Reading mutations at a minibinder interface

The target is an acetylserotonin O-methyltransferase dimerisation domain-containing protein from Chloroflexota.

Target sequence: MSTNNGNNCHPQKDIDLDLLIFIERYATNLLKWDILTFFGHHPNNQQTAQDIALEIGRSYRAIRPELGDLAMLGILNKFDNHNQPKYQLTSNPALRSLTLKFSRGKPSVSSLQDRAFIS

Starting binder sequence: SLSLEEKKERMKKLLKRAFRKGYNQNPKEGVEFGKRLIELVKFLAKEEKEEKSEKKRKEIKEIAEEIANELEDEVRESLEN

Modelled complex:
Amino acid sequence: MSTNNGNNCHPQKDIDLDLLIFIERYATNLLKWDILTFFGHHPNNQQTAQDIALEIGRSYRAIRPELGDLAMLGILNKFDNHNQPKYQLTSNPALRSLTLKFSRGKPSVSSLQDRAFIS
Amino acid sequence: SLSLEEKKERMKKLLKRAFRKGYNQNPKEGVEFGKRLIELVKFLAKEEKEEKSEKKRKEIKEIAEEIANELEDEVRESLEN
């Protein structure tokens, strides 16, 4: 008798400890929270700090140092060009997956603006 | 590998640490940041609705409420200090 030991152990679907570790490391203030929510909804975007500030409804001066911190931490990639640095979500698959999960229940500021009708 | 109780304690510790980091970085926004952490914990408990076991869903919800209550206490203490 040979039973297949099905070692595709289904990951336990408890409260996600990895997501909480992610938050404790990267989403440690409201600005970082909003930046990471944006990149979770737009994971392939590469944009300047000024464009990101406009999209999330925050001050450029407020988010630029936070973007720098997130790049130093490795959750964002920073691309130096001659004029303005651009930022993109890391290519690390585990971190990308966590960023998507972090943002899943939170509509982006752009998404909310797109749904708003003037009248 | 970790027991349910050990996971719960680890989660409380992580959330408390995240709150302290955010509060220390910007106390003016610290209470609102704490509220977002609490809302996320409650949202994660509701997202587990796809869990088929009714017993397991109830346990997840109770754990999330306990963690949220402890985090609420931490936020309240920061306001009093």

All structures and binding outcomes here are computational estimates, and none has been measured.

What happens to affinity when the binder takes K to R at position 21 and F to L at position 43?

Prediction: Affinity falls, so the starting sequence remains the working design. Binder R21 preserves lysine's contacts with target E24 and T28. In the second helix, binder F43 rests against target G105, whereas leucine only grazes target R104. Binder L14 also loses target L20. Reduced packing may be the cost, but neither mutation is tested alone.

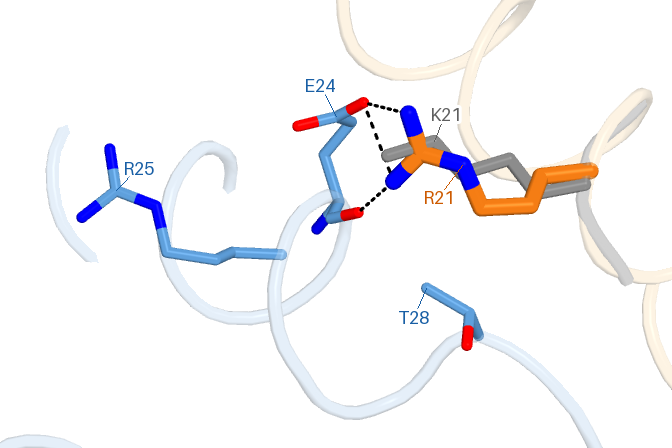
K to R at position 21, with the old binder overlaid on the new pose, the old side chain gray, the new one orange and target E24, R25 and T28 blue. Each close-up shows one of several predicted models, with close polar atoms joined by dashes; the description keeps to bonds found in a majority of the models.

Would a variant with R to E at position 17 and I to L at position 63 outcompete the working design?

Prediction: No, plausibly it would lose, and it is dropped. Binder R17, in the first helix, lies against target E24. Glutamate there brings negative charges together, a likely penalty. Binder position 63 has no lasting target contact with either side chain, though an indirect effect is possible.

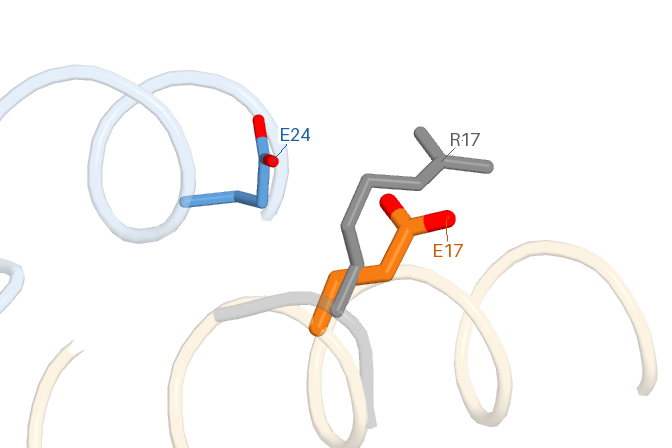
R to E at position 17, beside target E24.

Pick the word for binding after F to Y at position 33: stronger or weaker?

Prediction: Neither; about equal, so phenylalanine stays. Both rings reach from the second helix to target A27, T28, N29, L30 and W33. Tyrosine adds a hydrogen bond to the backbone of target A27, which may only repay the cost of taking its hydroxyl out of water.

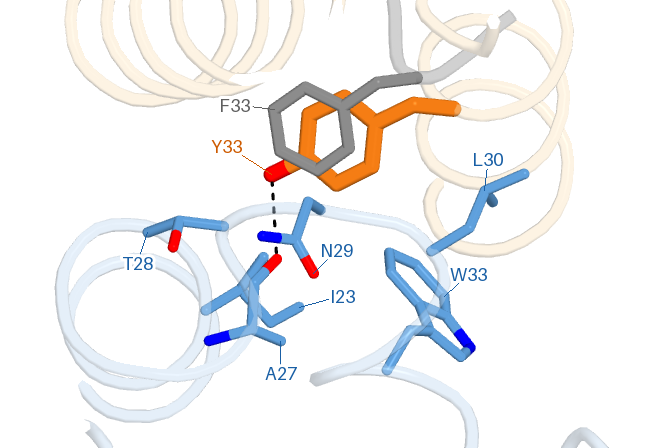
F to Y at position 33, among target A27, T28, N29, L30 and W33.

Is a variant with R to L at position 10 and F to Y at position 33 worth synthesizing for tighter binding?

Prediction: Probably not; binding looks unchanged, and neither mutation is kept. Binder L10, in the first helix, touches target L17 as arginine does, suggesting that this contact needs no charge. Binder Y33 repeats its hydrogen bond to target A27.

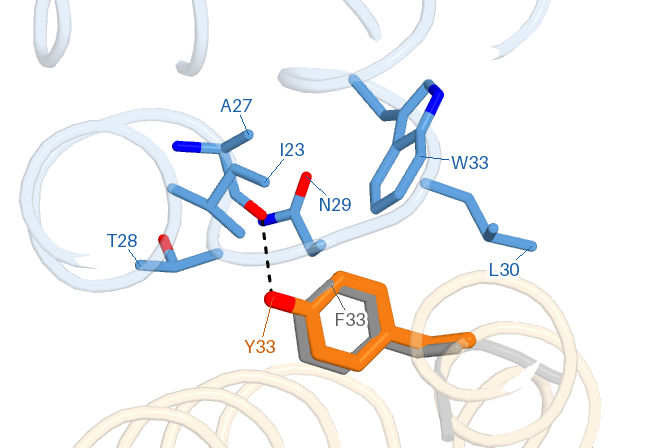
F to Y at position 33, with target I23, A27, L30 and W33.

Is the variant with E to L at position 51 expected to bind more strongly?

Prediction: No, it appears comparable and is set aside. The binder's loop glutamate has no consistent partner on the target, while leucine leans on target K13. Contact with a flexible lysine may bury too little surface to matter.

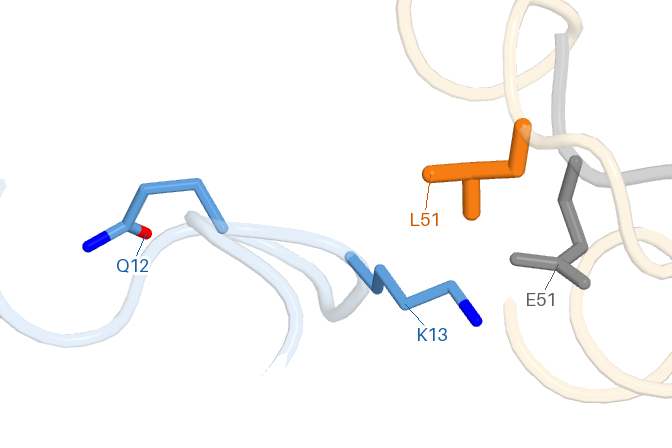
E to L at position 51, near target Q12 and K13.

How about L to Y at position 40: is it worth it?

Prediction: Probably, yes. A gain in binding is expected, and Y40 joins the working design. Leucine at this second-helix position touches target I23 and W33. Tyrosine keeps both and extends to target L19 and F102, so the larger ring probably fills this hydrophobic patch more completely.

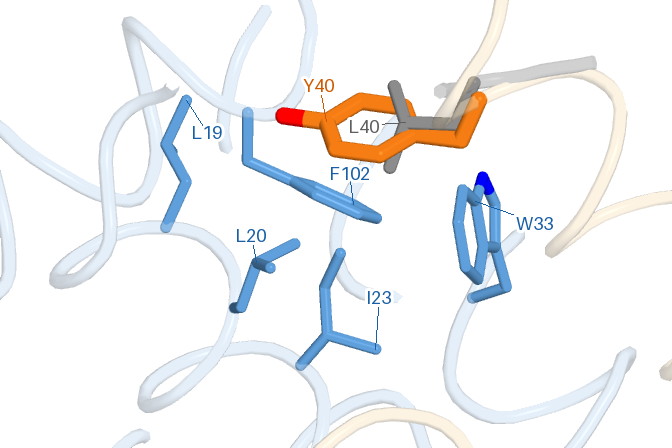
L to Y at position 40, among target L19, I23, W33 and F102.

With binder Y40 in place, what does F to Y at position 33 do to affinity?

Prediction: Affinity holds steady, and binder F33 stays. Tyrosine again retains the ring's packing and bonds to the backbone of target A27. The change at position 40 does not seem to make that bond more valuable.

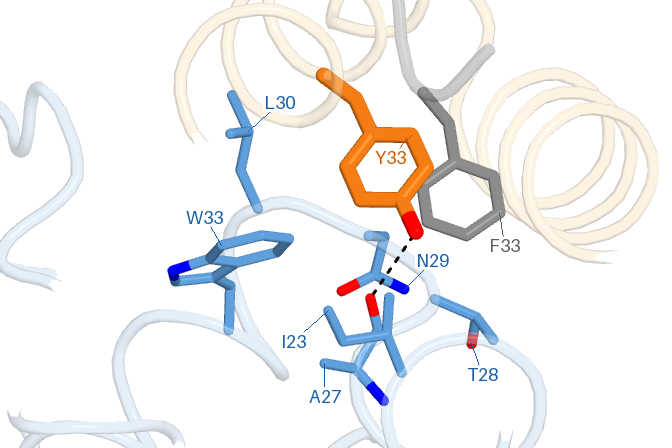
F to Y at position 33, beside target A27, T28, L30 and W33.

Would A to V at position 18 with R to L at position 36 outcompete the working design?

Prediction: No, this pair would plausibly lose, and it is discarded. Binder L36 still meets target L30 and W33 but gives up arginine's salt bridge to target D34, which may outweigh relief from the nearby positive charges of target R58 and K106. Binder V18 touches target I23 as well as E24, while binder F33 loses target A27 and binder Y40 loses target F102. Either mutation could be responsible.

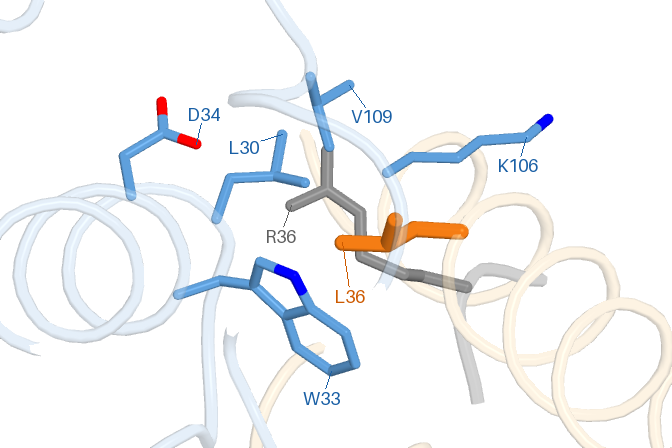
R to L at position 36, with target L30, W33, D34 and K106.

Stronger or weaker: which describes binding with Q to L at position 25 and E to V at position 51?

Prediction: Neither; it is about equal, and the working design stands. Binder L25 forfeits glutamine's hydrogen bond to target N29. Meanwhile, binder V51 gains contact with target Q12, and binder K56 settles against target D14. These changes may cancel, or each may be minor.

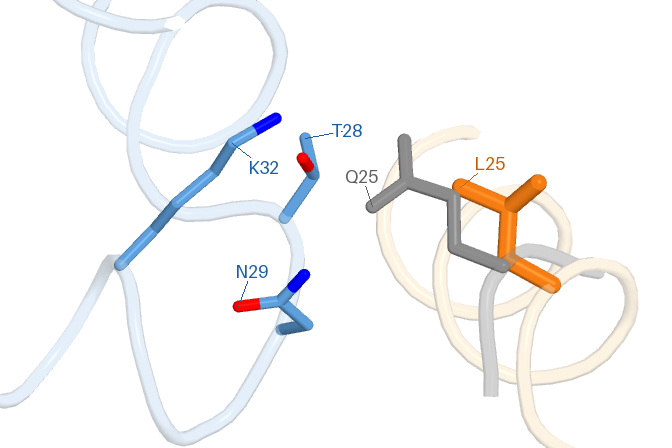
Q to L at position 25, near target T28, N29 and K32.

For tighter binding, is it worth making R to V at position 10 with K to R at position 56?

Prediction: Probably not; binding looks the same, so both are left behind. Binder V10 maintains the contact with target L17. In the third helix, binder R56 keeps lysine's salt bridge to target D14 and adds a hydrogen bond to the backbone of target K13, without evident benefit.

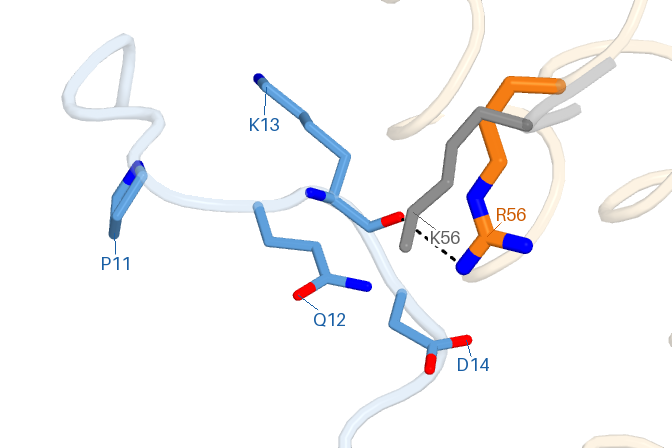
K to R at position 56, alongside target P11, Q12, K13 and D14.

Should a variant with R to I at position 10 and Q to D at position 25 bind more strongly?

Prediction: No, it appears comparable and is not adopted. Binder I10 still rests on target L17. Binder D25 preserves the hydrogen bond to target N29 but brings a negative charge near target E66. Any repulsion seems small or offset.

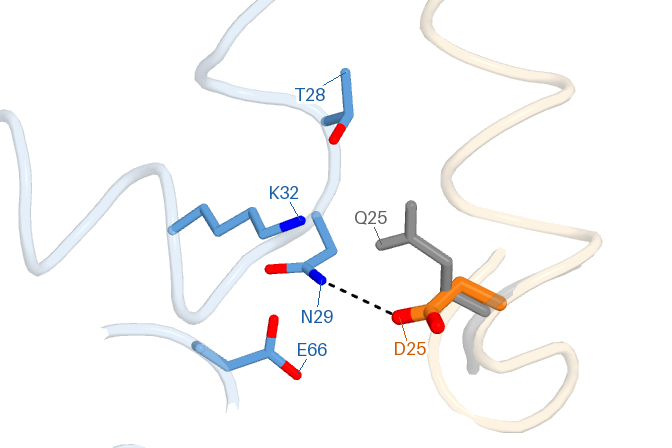
Q to D at position 25, with target N29, K32 and E66.

Consider L to A at position 14: worth it?

Prediction: Probably not; binding is expected to fall, so leucine stays. From the first helix, binder L14 spans target L17, L20, I21 and E24. Alanine reaches only target L20, probably leaving this largely hydrophobic surface poorly covered, even though binder M11 picks up target L17.

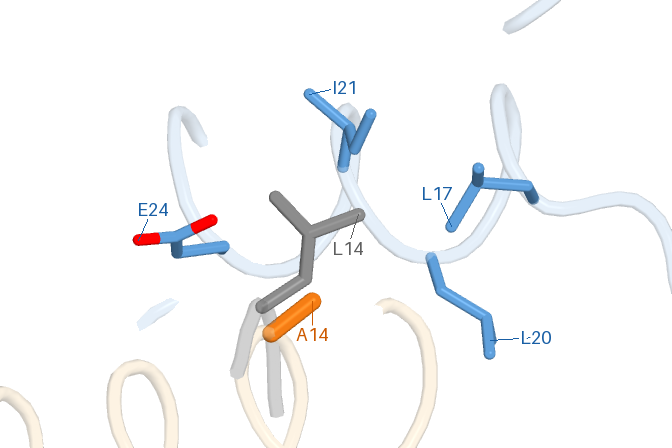
L to A at position 14, facing target L17, L20, I21 and E24.

What happens to affinity with L to H at position 15?

Prediction: Affinity falls sharply, and the mutation is rejected. Histidine keeps leucine's contact with target L20 and even hydrogen bonds to its backbone, but neighbouring binder L14 loses target L17, L20 and I21. A polar ring here seems to disturb packing worth much more than the new bond.

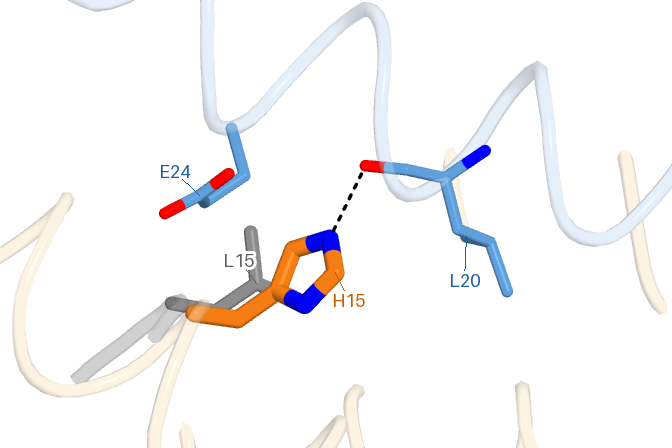
L to H at position 15, near target L20 and E24, with the old binder overlaid on the new pose.

Would a binder with L to F at position 14 and L to F at position 37 outcompete the working design?

Prediction: No, plausibly it would lose by a wide margin, so both leucines remain. The binder shifts on the target. Its F14 trades target L17, L20 and I21 for I23, and its F37 leaves target W33 for L20 and I23. Binder L15, R17 and A18 lose contacts too, although binder R10 gains a salt bridge to target E24. Together, the rings may be too bulky for the original fit.

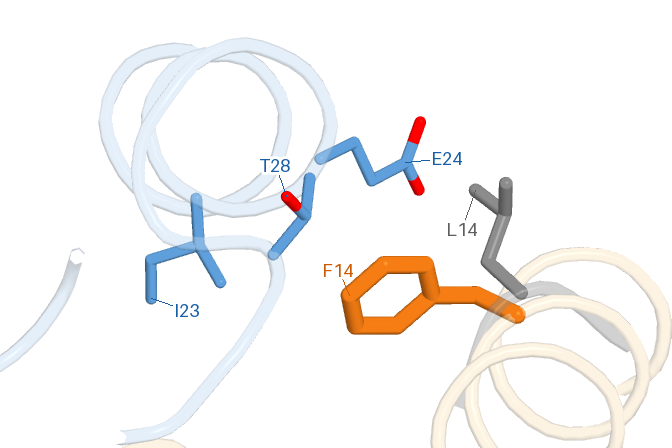
L to F at position 14, near target I23, E24 and T28, with the old binder overlaid on the new pose.

Is binding stronger or weaker after L to I at position 14?

Prediction: Neither; about equal, and leucine is retained. Isoleucine covers the same target residues, L17, L20, I21 and E24. Set beside the alanine trial, this suggests that hydrophobic size matters more here than branching.

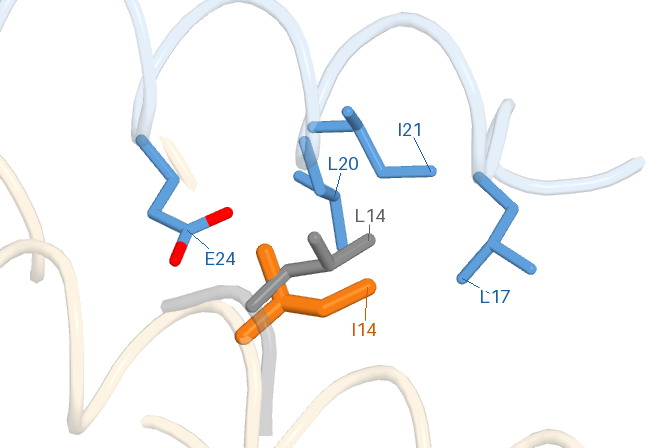
L to I at position 14, facing target L17, L20, I21 and E24.

Is a variant with E to V at position 48 and I to A at position 63 worth synthesizing for tighter binding?

Prediction: Yes, likely worth it, and both mutations enter the working design. Binder E48, in a loop, only brushes target K13 and D14. Valine nestles against both, and binder E50 gains contact with target K13. Removing a negative charge near target D14 may let the loop sit closer. Binder position 63 still lacks a steady target contact, but alanine could alter how the third helix sits, so the credit belongs to the pair.

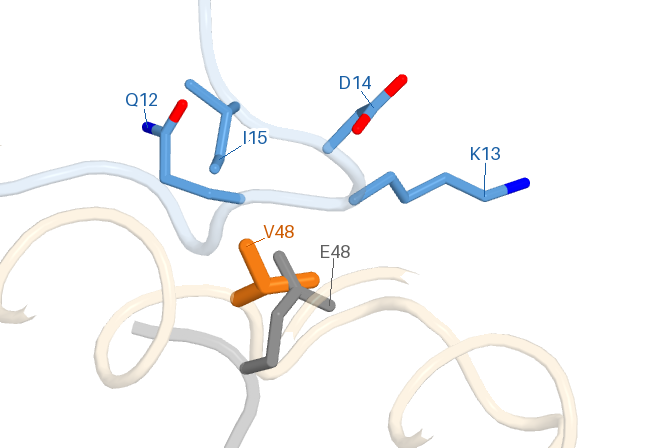
E to V at position 48, beside target Q12, K13, D14 and I15.

Is the variant with L to K at position 4 expected to bind more strongly?

Prediction: No, it appears comparable, and the working design is unchanged. Neither side chain at this early position in the first helix stays in touch with the target, which fits the neutral outcome.

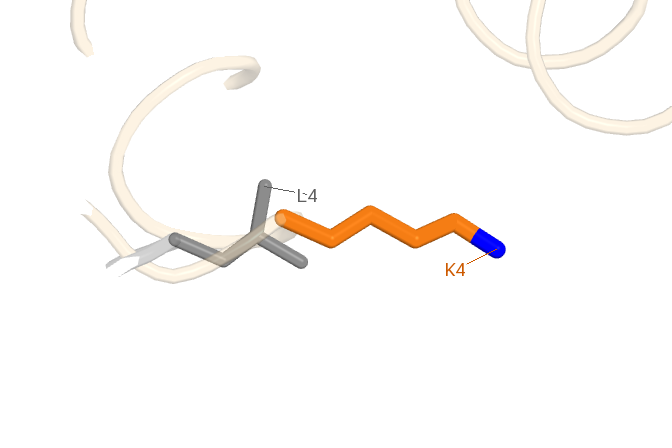
L to K at position 4, with no target residue close enough to draw.

The best design overall carries L to Y at position 40, E to V at position 48 and I to A at position 63. It is predicted to bind far better than the start, with a confidently modelled interface.

Final binder sequence: SLSLEEKKERMKKLLKRAFRKGYNQNPKEGVEFGKRLIEYVKFLAKEVKEEKSEKKRKEIKEAAEEIANELEDEVRESLEN

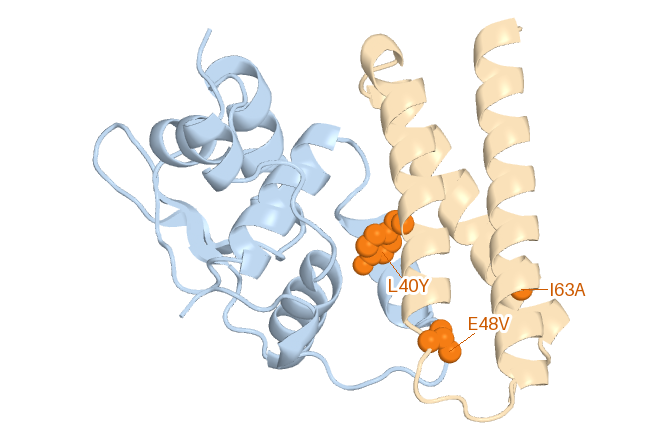
The final complex, with the target pale blue, the binder pale orange and side chains that differ from the start as orange spheres.

What does this target want from a binder? The predictions favor closely fitted hydrophobic side chains. On the binder's first helix, M11, L14 and L15 cover the surface around target L20, with leucine or isoleucine suiting position 14. On its second helix, F33, L37 and Y40 gather around target W33. Tyrosine is preferred to leucine at position 40, while phenylalanine and tyrosine serve equally at 33.

Around that core, the favored model pairs binder K7 with target D14, binder R17 and K21 with target E24, and binder R36 with target D34. Valine at binder position 48, tested only alongside alanine at 63, packs the loop against target K13 and D14. Binder positions 4, 10, 25, 51 and 56 tolerate the substitutions tried.

The predictions argue against alanine at binder position 14, histidine at 15, and paired phenylalanines at 14 and 37. Less certainly, because other mutations accompany them, they disfavor a negative charge at 17, losing the salt bridge at 36 and losing the ring at 43. Across these trials, they favor fuller packing that preserves the existing fit over an extra hydrogen bond alone.